The target is TEN1, a telomere length regulation and capping protein from Sordariomycetes.

Target sequence: MSRGPLPTQLCLLSDLLSKSPGAKVRFLGCVTSYSTVSAVLTLKHDFPQGSNVTALVDVSLLLETLKSAETSIGEWVNVIGYVTPAPSGTRTRGTSRNPQNVAIQALLLYSAGPLNVQRYETNFGAD

Starting binder sequence: QELDFDLDDPDFDFDEFKEKLKKYFLKQYKKNKGSVMDGYKDVLKAYDKKEEEAENPENVEKVRNFIFDDGFEDFRKAAFKAKQ

Backbone model:
């Protein structure tokens, strides 16, 4: 008897630090940089304001379907993927404040389109 | 119209909803020149707007689990049949 993938957890980008490696997540972020050499997209979403969490999103599995607009700086995108471990930091606890990076292996990435970011944030505030 | 549903509807029918998503996917799949991924992305964009507006967490949870976990395979199978 096999189990399918874990249910996708909708969360704020700032909450990614609280997720265990292997968790399947869905989050919204704004592109701040993209490295074509490493196939890593850097996303931020400053909510709650003052959050200093960066998602390092590996898009290597998506290169054949990725659109140029989806990697443009300033673009808001949705990511579905897995939280991955910090391989180089396994001996050193990676829970330090600085850096506050979370590695994500992306399975799907798509533009937010006309999504209202403020409404999105309100929905999480109503916990 | 194709994705004309209300997550807050007390008469919300999950099976009917799944069929509406599949029909919308097939429309977007064809619009995108037979791209399963682009069709799926269009479904996700449309759903995200509806989820943003919804206040009933019960229906949102059922739909979320379907769309993001199981529904992609259903859409892929539908595209395969439509290609034949």
């Amino acid at each position: 008897m096999s189990r399918g993938p874990l249910p996708t957890q909708l969360c704020l980008l700032s909450d990614l630090l609280s997720k265990s490696p292997g968790a399947k997540v869905r989050f919204l972020g704004c592109v701040t940089s993209y490295s074509t050499v490493s196939a890593v997209l850097t996303l931020k979403h400053d909510f709650p304001q003052g959050s200093n969490v960066t998602a390092l999103v590996d898009v290597s599995l998506l290169l054949e379907t990725l659109k140029s607009a989806e990697t443009s700086i300033g673009e808001w995108v949705n990511v579905i993927g897995y939280v991955t471990p910090a391989p180089s930091g396994t001996r050193t606890r990676g829970t330090s404040r600085n850096p506050q990076n979370v590695a994500i292996q992306a399975l799907l990435l798509y533009s937010a389109g006309p999504l209202n970011v403020q409404r999105y944030e309100t929905n999480f505030g109503a916990d | 119209q194709e994705l004309d549903f209300d997550l807050d509807d007390p008469d919300f029918d999950f099976d009917e909803f799944k069929e509406k998503l599949k029909k919308y996917f097939l429309k977007q799949y064809k619009k995108n020149k037979g791209s399963v991924m682009d069709g799926y992305k269009d479904v996700l964009k449309a759903y995200d707007k509806k989820e943003e507006e919804a206040e009933n967490p019960e229906n949102v949870e059922k739909v979320r689990n379907f769309i993001f976990d199981d529904g992609f395979e259903d859409f892929r199978k539908a595209a395969f049949k439509a290609k034949q």

Every gain, loss and tie described here is a computational estimate, as is every structure, and none has been measured.

The first candidate is Lys45Gln+Glu52Leu, both on the binder's second helix. Lys45 rests against the target's Tyr110, while Glu52 lies on target Arg119 and hydrogen bonds to the Asn116 backbone. This variant is predicted to be a much stronger binder than the starting design, and it becomes the parent sequence. Gln45 hydrogen bonds to the backbone of target Ser111 and lies along Ala112 and Gly113. Leu52 nestles among target Leu115, Arg119 and Tyr120, its backbone bonding to Asn123. That largely greasy patch plausibly suits leucine better than a carboxylate, though the pair shares the credit.

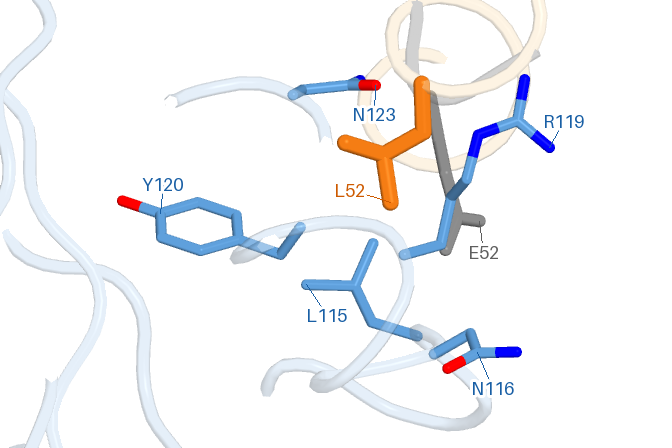
Glu52Leu, with the old side chain gray, the new one orange, and target residues including Leu115, Arg119 and Tyr120 blue. Throughout, dashed lines are the polar contacts of just the one model drawn; the description keeps to bonds found in a majority of the models.

Next comes Lys41Trp+Asp70Ser. Lys41 forms a salt bridge with target Glu70, bonds to the Thr65 and Leu109 backbones, and lies across Leu108 and Tyr110. The binder's Asp70, on the third helix, only grazes target Arg3. The pair is predicted to be highly detrimental to binding, and no reliable pose emerges. I suspect the tryptophan, which cannot reproduce lysine's charged tip, but it is not tested alone.

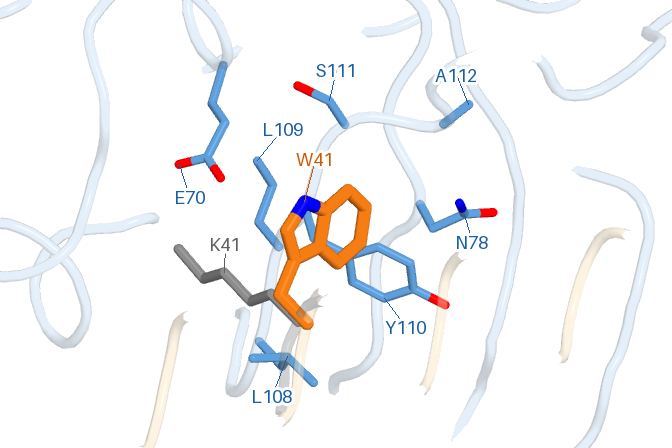
Lys41Trp, laid onto the parent's pose, near target Glu70, Leu108 and Tyr110.

In Leu44Lys+Arg64Ser, the outgoing leucine sits on target Leu108 and Tyr110, and the outgoing arginine, on the third helix, is near the similarly charged target Arg26. The computed effect is strongly unfavorable, leaving no dependable model of the complex. Putting a charge against a hydrophobic surface may cost more than any relief of repulsion can repay.

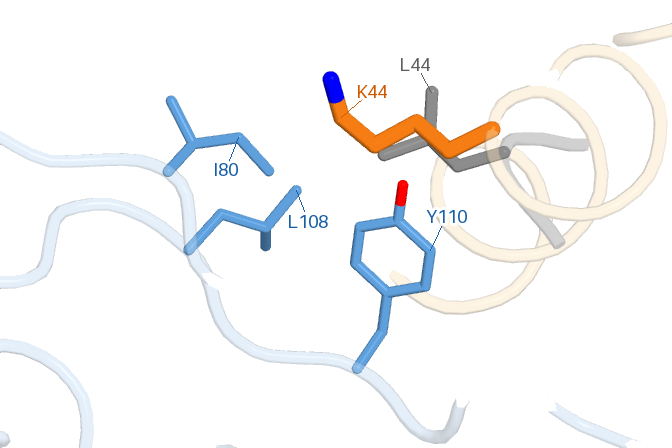
Leu44Lys beside target Ile80, Leu108 and Tyr110.

Glu51Lys+Phe68Glu alters two neighbors of target Arg26. Glu51 pairs with its charge, and Phe68 lies against it and target Ile80. The binder with these edits is predicted to fall far short of the parent sequence. Glu68 picks up a salt bridge to Arg26 and still touches Ile80, but Lys51 merely brushes target Leu10, and the binder's Asp69 loses a hydrogen bond to target Thr8. The new ion pair apparently cannot replace both the old one and the aromatic ring.

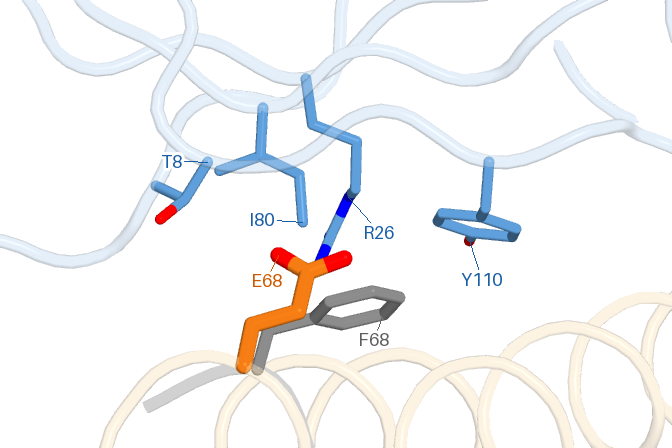
Phe68Glu with target Thr8, Arg26, Ile80 and Tyr110.

Lys49Leu replaces a second-helix lysine that hardly reaches target Leu115. The binder's modelled hold on the target is stronger, and this candidate becomes the parent sequence. Leu49 settles onto target Pro114 and Leu115, while the binder's Gln45 gains contact with Pro114 and its Arg64 with Leu10. As this is a single edit, the credit is clear, and the likely reason is that leucine covers a nonpolar loop surface that lysine left exposed.

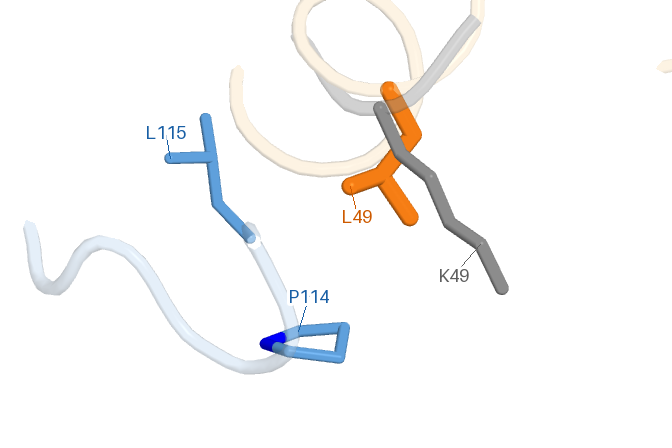
Lys49Leu next to target Pro114 and Leu115.

Met37Ile+Phe66Trp follows. Met37, on the second helix, touches target Thr65 and Leu108, whereas Phe66, on the third, has no lasting target contact. The variant is predicted to bind more tightly than the parent sequence, and both edits are carried forward. Ile37 keeps only Thr65, and Trp66 stays off the target. The binder's Lys41 gains contact with Leu108, but Leu44 loses it, and the recent Gln45 and Arg64 contacts disappear. The contacts do not explain this gain.

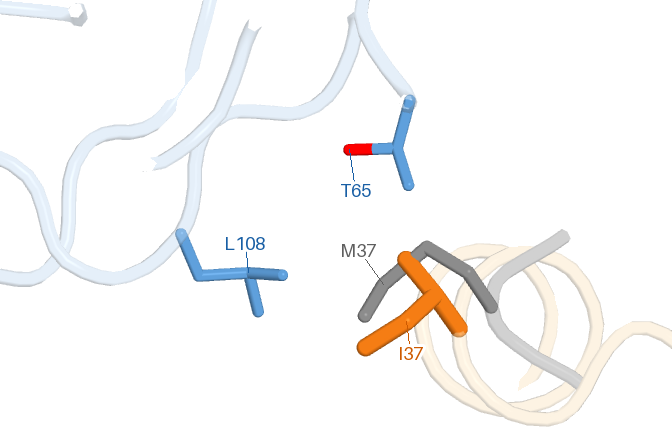
Met37Ile near target Thr65 and Leu108.

Glu51Ile+Asp70Trp changes the glutamate paired with target Arg26 and an aspartate with no consistent partner. These edits are expected to harm binding severely. Ile51 only skims target Arg26 and Asn123, and Trp70 skims Arg3 and Gly4. Neither hydrophobic residue finds a real seat, so the salt bridge seems to be given up for little return.

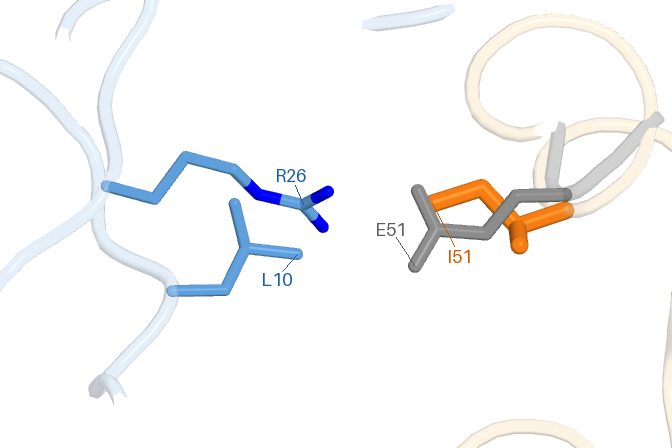
Glu51Ile with target Leu10 and Arg26.

The next candidate is Leu44Phe+Asp48Tyr. Both original residues lie against target Tyr110, and Asp48, on the second helix, also makes a salt bridge to Arg26 and hydrogen bonds to Asn78 and Tyr110. The prediction is sharply unfavorable, and the binder cannot be placed with confidence. Two rings a helical turn apart may crowd the target's strands, and tyrosine also lacks the charge that anchors this polar network.

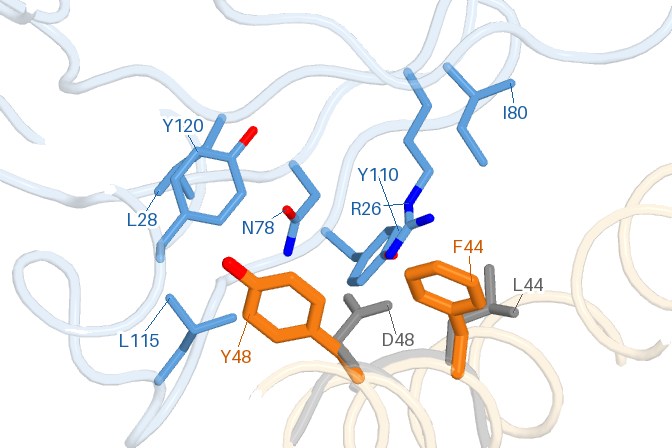
Leu44Phe+Asp48Tyr, laid onto the parent's pose, with target Arg26, Asn78, Ile80 and Tyr110.

Asp74Glu lengthens a third-helix side chain that has no regular contact with the target. In the calculation, this binder roughly matches the parent sequence, and the edit is not kept. Glu74 finds no partner either, as one might expect of a conservative change away from the interface.

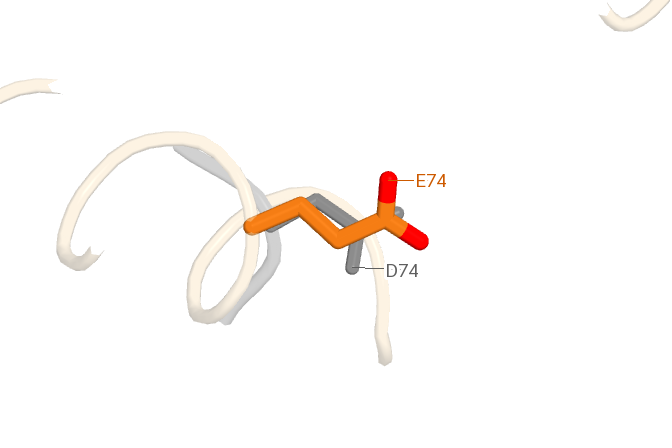
Asp74Glu, with no target residue close enough to be drawn.

With Leu49Phe+Glu53Arg, the binder trades the leucine on target Pro114 and Leu115 and a glutamate that just reaches target Arg119. Its predicted hold is far weaker, with no credible pose. Phenylalanine may fit the loop poorly, or the new arginine may repel Arg119, and the pair cannot tell us which.

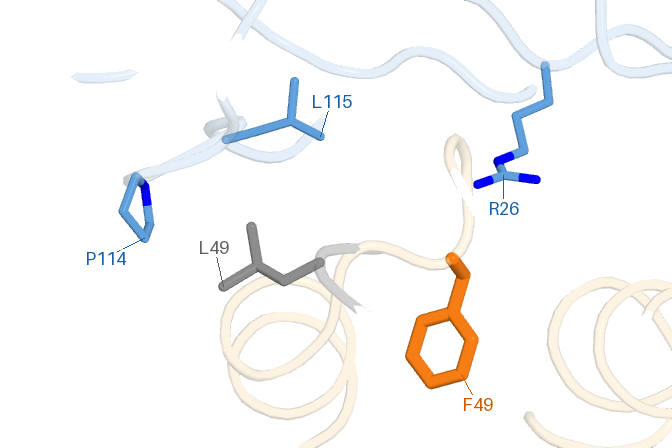
Leu49Phe, laid onto the parent's pose, near target Pro114 and Leu115.

Gln45Lys+Glu51Lys replaces the glutamine running along target Ser111, Ala112 and Gly113, together with the glutamate that pairs with Arg26. This variant is computed to be a much weaker binder than the parent sequence. Lys45 returns to target Tyr110, and Lys51 pairs with target Asp127 instead of Arg26. The binder's Asp48 also loses its bond to Asn78, suggesting that the network around Arg26 is disturbed.

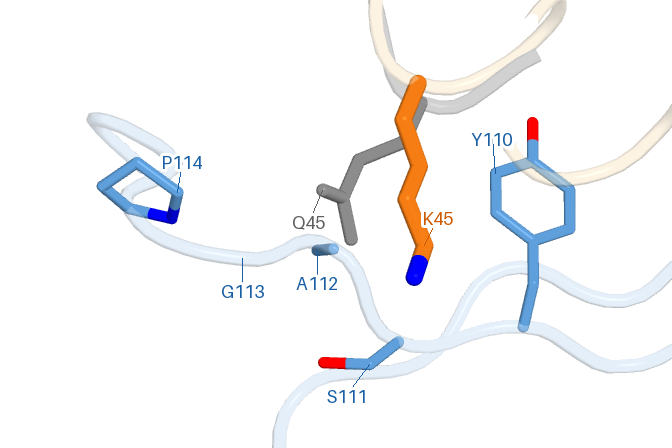
Gln45Lys, from the paired edit, beside target Tyr110 through Pro114.

Gln45Lys is then tried alone, again removing the glutamine that bonds to the target's Ser111 backbone. It is predicted to be about neutral for binding, and the parent sequence keeps Gln45. Lys45 lies on target Tyr110 and Ser111, evidently an adequate substitute. This points to Glu51Lys as the damaging edit in the previous candidate, and hints that Leu52 supplied most of the first gain.

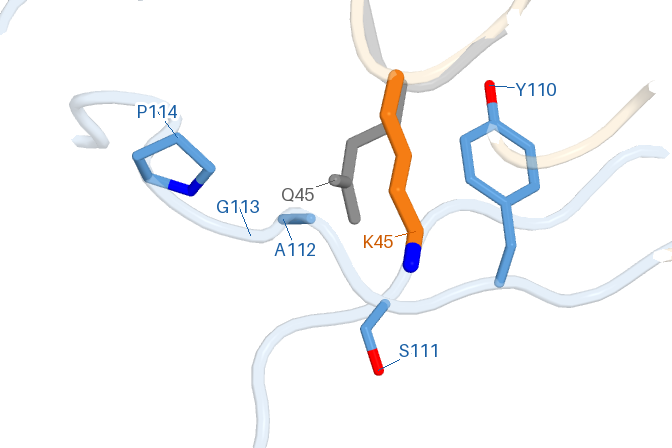
Gln45Lys, as a single edit, beside target Tyr110 through Pro114.

In Leu52Met+Phe68Gln, the original leucine contacts target Leu115, Arg119 and Tyr120, with backbone bonds to Arg119 and Asn123, and the phenylalanine covers Arg26 and Ile80. The modelled effect is very unfavorable. Met52 retains the side-chain contacts but drops the Asn123 bond. Gln68 hydrogen bonds to Arg26 and touches target Thr8, leaving Ile80 behind. Losing the ring looks like the bigger change, although either edit could contribute.

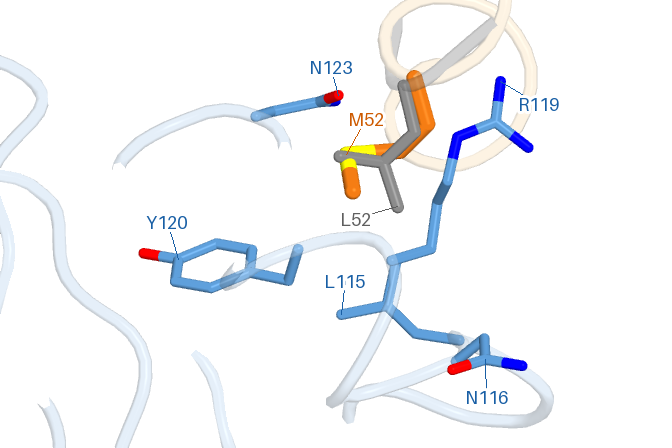
Leu52Met among target Leu115, Arg119, Tyr120 and Asn123.

Lys41Gly+Asp69Glu removes the lysine bridging to target Glu70 and lying over Leu108 and Tyr110. It also extends the third-helix aspartate that binds target Thr8 and Lys24. This binder is expected to underperform the parent sequence. Glu69 keeps both partners and adds a bond to the Thr8 backbone, whereas Gly41 scarcely reaches Tyr110. Glycine is the likelier cause, since it gives up the lysine's interactions and tends to destabilize helices.

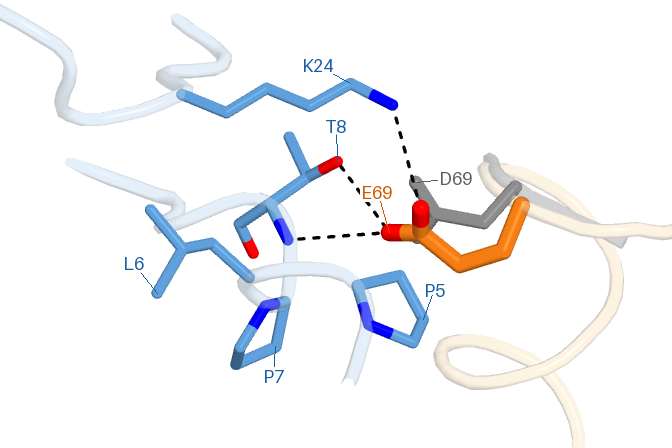
Asp69Glu with target Pro7, Thr8 and Lys24.

Leu52Ala+Phe68Met takes the leucine from the target's Leu115, Arg119 and Tyr120 patch and the ring from Arg26 and Ile80. The computed hold on the target weakens greatly. Ala52 keeps only its backbone bonds. Met68 still touches both partners, but the binder's Asp69 loses its bond to Thr8. Alanine is probably too short to fill the patch, and methionine may be an imperfect stand-in for a flat ring.

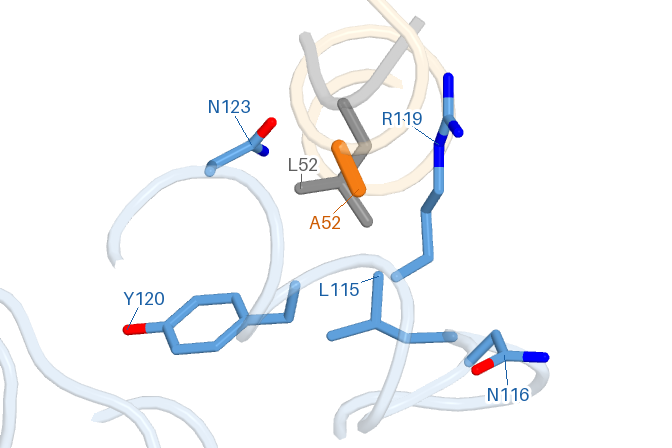
Leu52Ala near target Leu115, Arg119, Tyr120 and Asn123.

Asp48Ile changes only the aspartate that engages target Arg26, Asn78 and Tyr110. The variant is predicted to be a weaker binder than the parent sequence. Ile48 touches target Leu10 and Tyr120 instead, and the polar bonds are gone. The binder's Leu49 also slips off Pro114, and Leu52 off Leu115 and Arg119, so the aspartate seems to help position this stretch of helix.

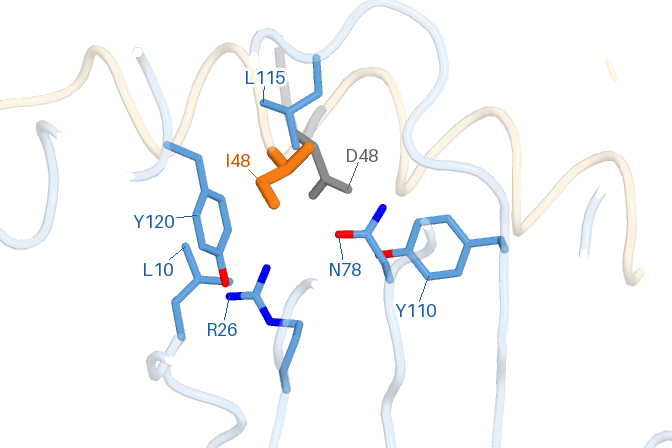
Asp48Ile with target Leu10, Arg26, Asn78, Tyr110 and Tyr120.

Leu49Ile swaps the leucine on target Pro114 and Leu115 for its isomer. The edit is predicted to be very damaging to binding, and no trustworthy pose is found. Hydrophobicity alone is evidently not enough here. Isoleucine branches right beside the backbone, which may suit the helix or the loop less well, though without a pose the size of the loss remains unexplained.

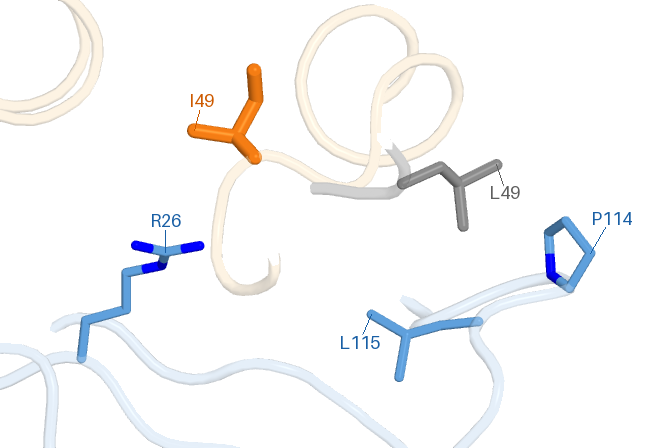
Leu49Ile, laid onto the parent's pose, near target Pro114 and Leu115.

Gln45Lys+Leu49Lys restores two starting lysines in place of the residues that line the target from Ser111 to Leu115. The predicted effect is unfavorable. Lys45 rests on target Tyr110, and Lys49 makes no persistent contact. Since Gln45Lys alone changes little, the loss most likely comes from uncovering Pro114 and Leu115.

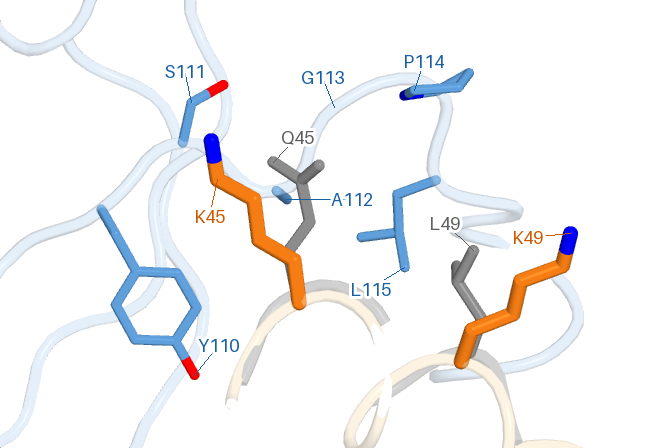
Gln45Lys+Leu49Lys along target Tyr110 through Leu115.

The best design is therefore the parent sequence carrying Met37Ile+Lys45Gln+Lys49Leu+Glu52Leu+Phe66Trp. It is predicted to bind far better than the starting design, with a confidently modelled interface.

Final binder sequence: QELDFDLDDPDFDFDEFKEKLKKYFLKQYKKNKGSVIDGYKDVLQAYDLKELEAENPENVEKVRNWIFDDGFEDFRKAAFKAKQ

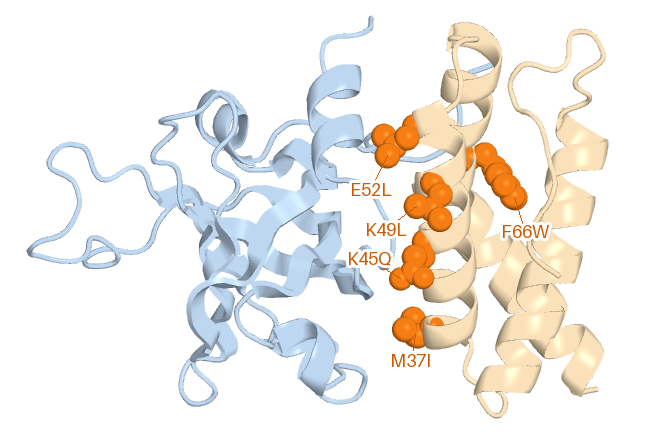
The whole final complex, with the target pale blue, the binder pale orange, and side chains that differ from the start as orange spheres.

On this target, the predictions favor a helix that combines well-fitted nonpolar contacts with complementary charges. They favor leucine at binder position 49, against target Pro114 and Leu115, and at 52, against Leu115, Arg119 and Tyr120. Target Arg26 is best met by the binder's Asp48 and Glu51, with the aspartate also bonding to Asn78 and Tyr110. The evidence for keeping the binder's Lys41 by target Glu70, Leu44 on Tyr110 and Phe68 over Arg26 and Ile80 comes only from paired edits, but it is consistent.

Binder position 45 accepts glutamine or lysine, and either acid at 69 reaches target Thr8 and Lys24. The binder's Asp38 with target Lys67 and Tyr40 on Leu108 persist but go untested, while Ile37 and Trp66 are favored only as a pair. The predictions argue against removing or reversing the negative charges facing Arg26, putting lysine or isoleucine at 49, and trading the binder's established contacts for bulkier aromatics or for very small side chains.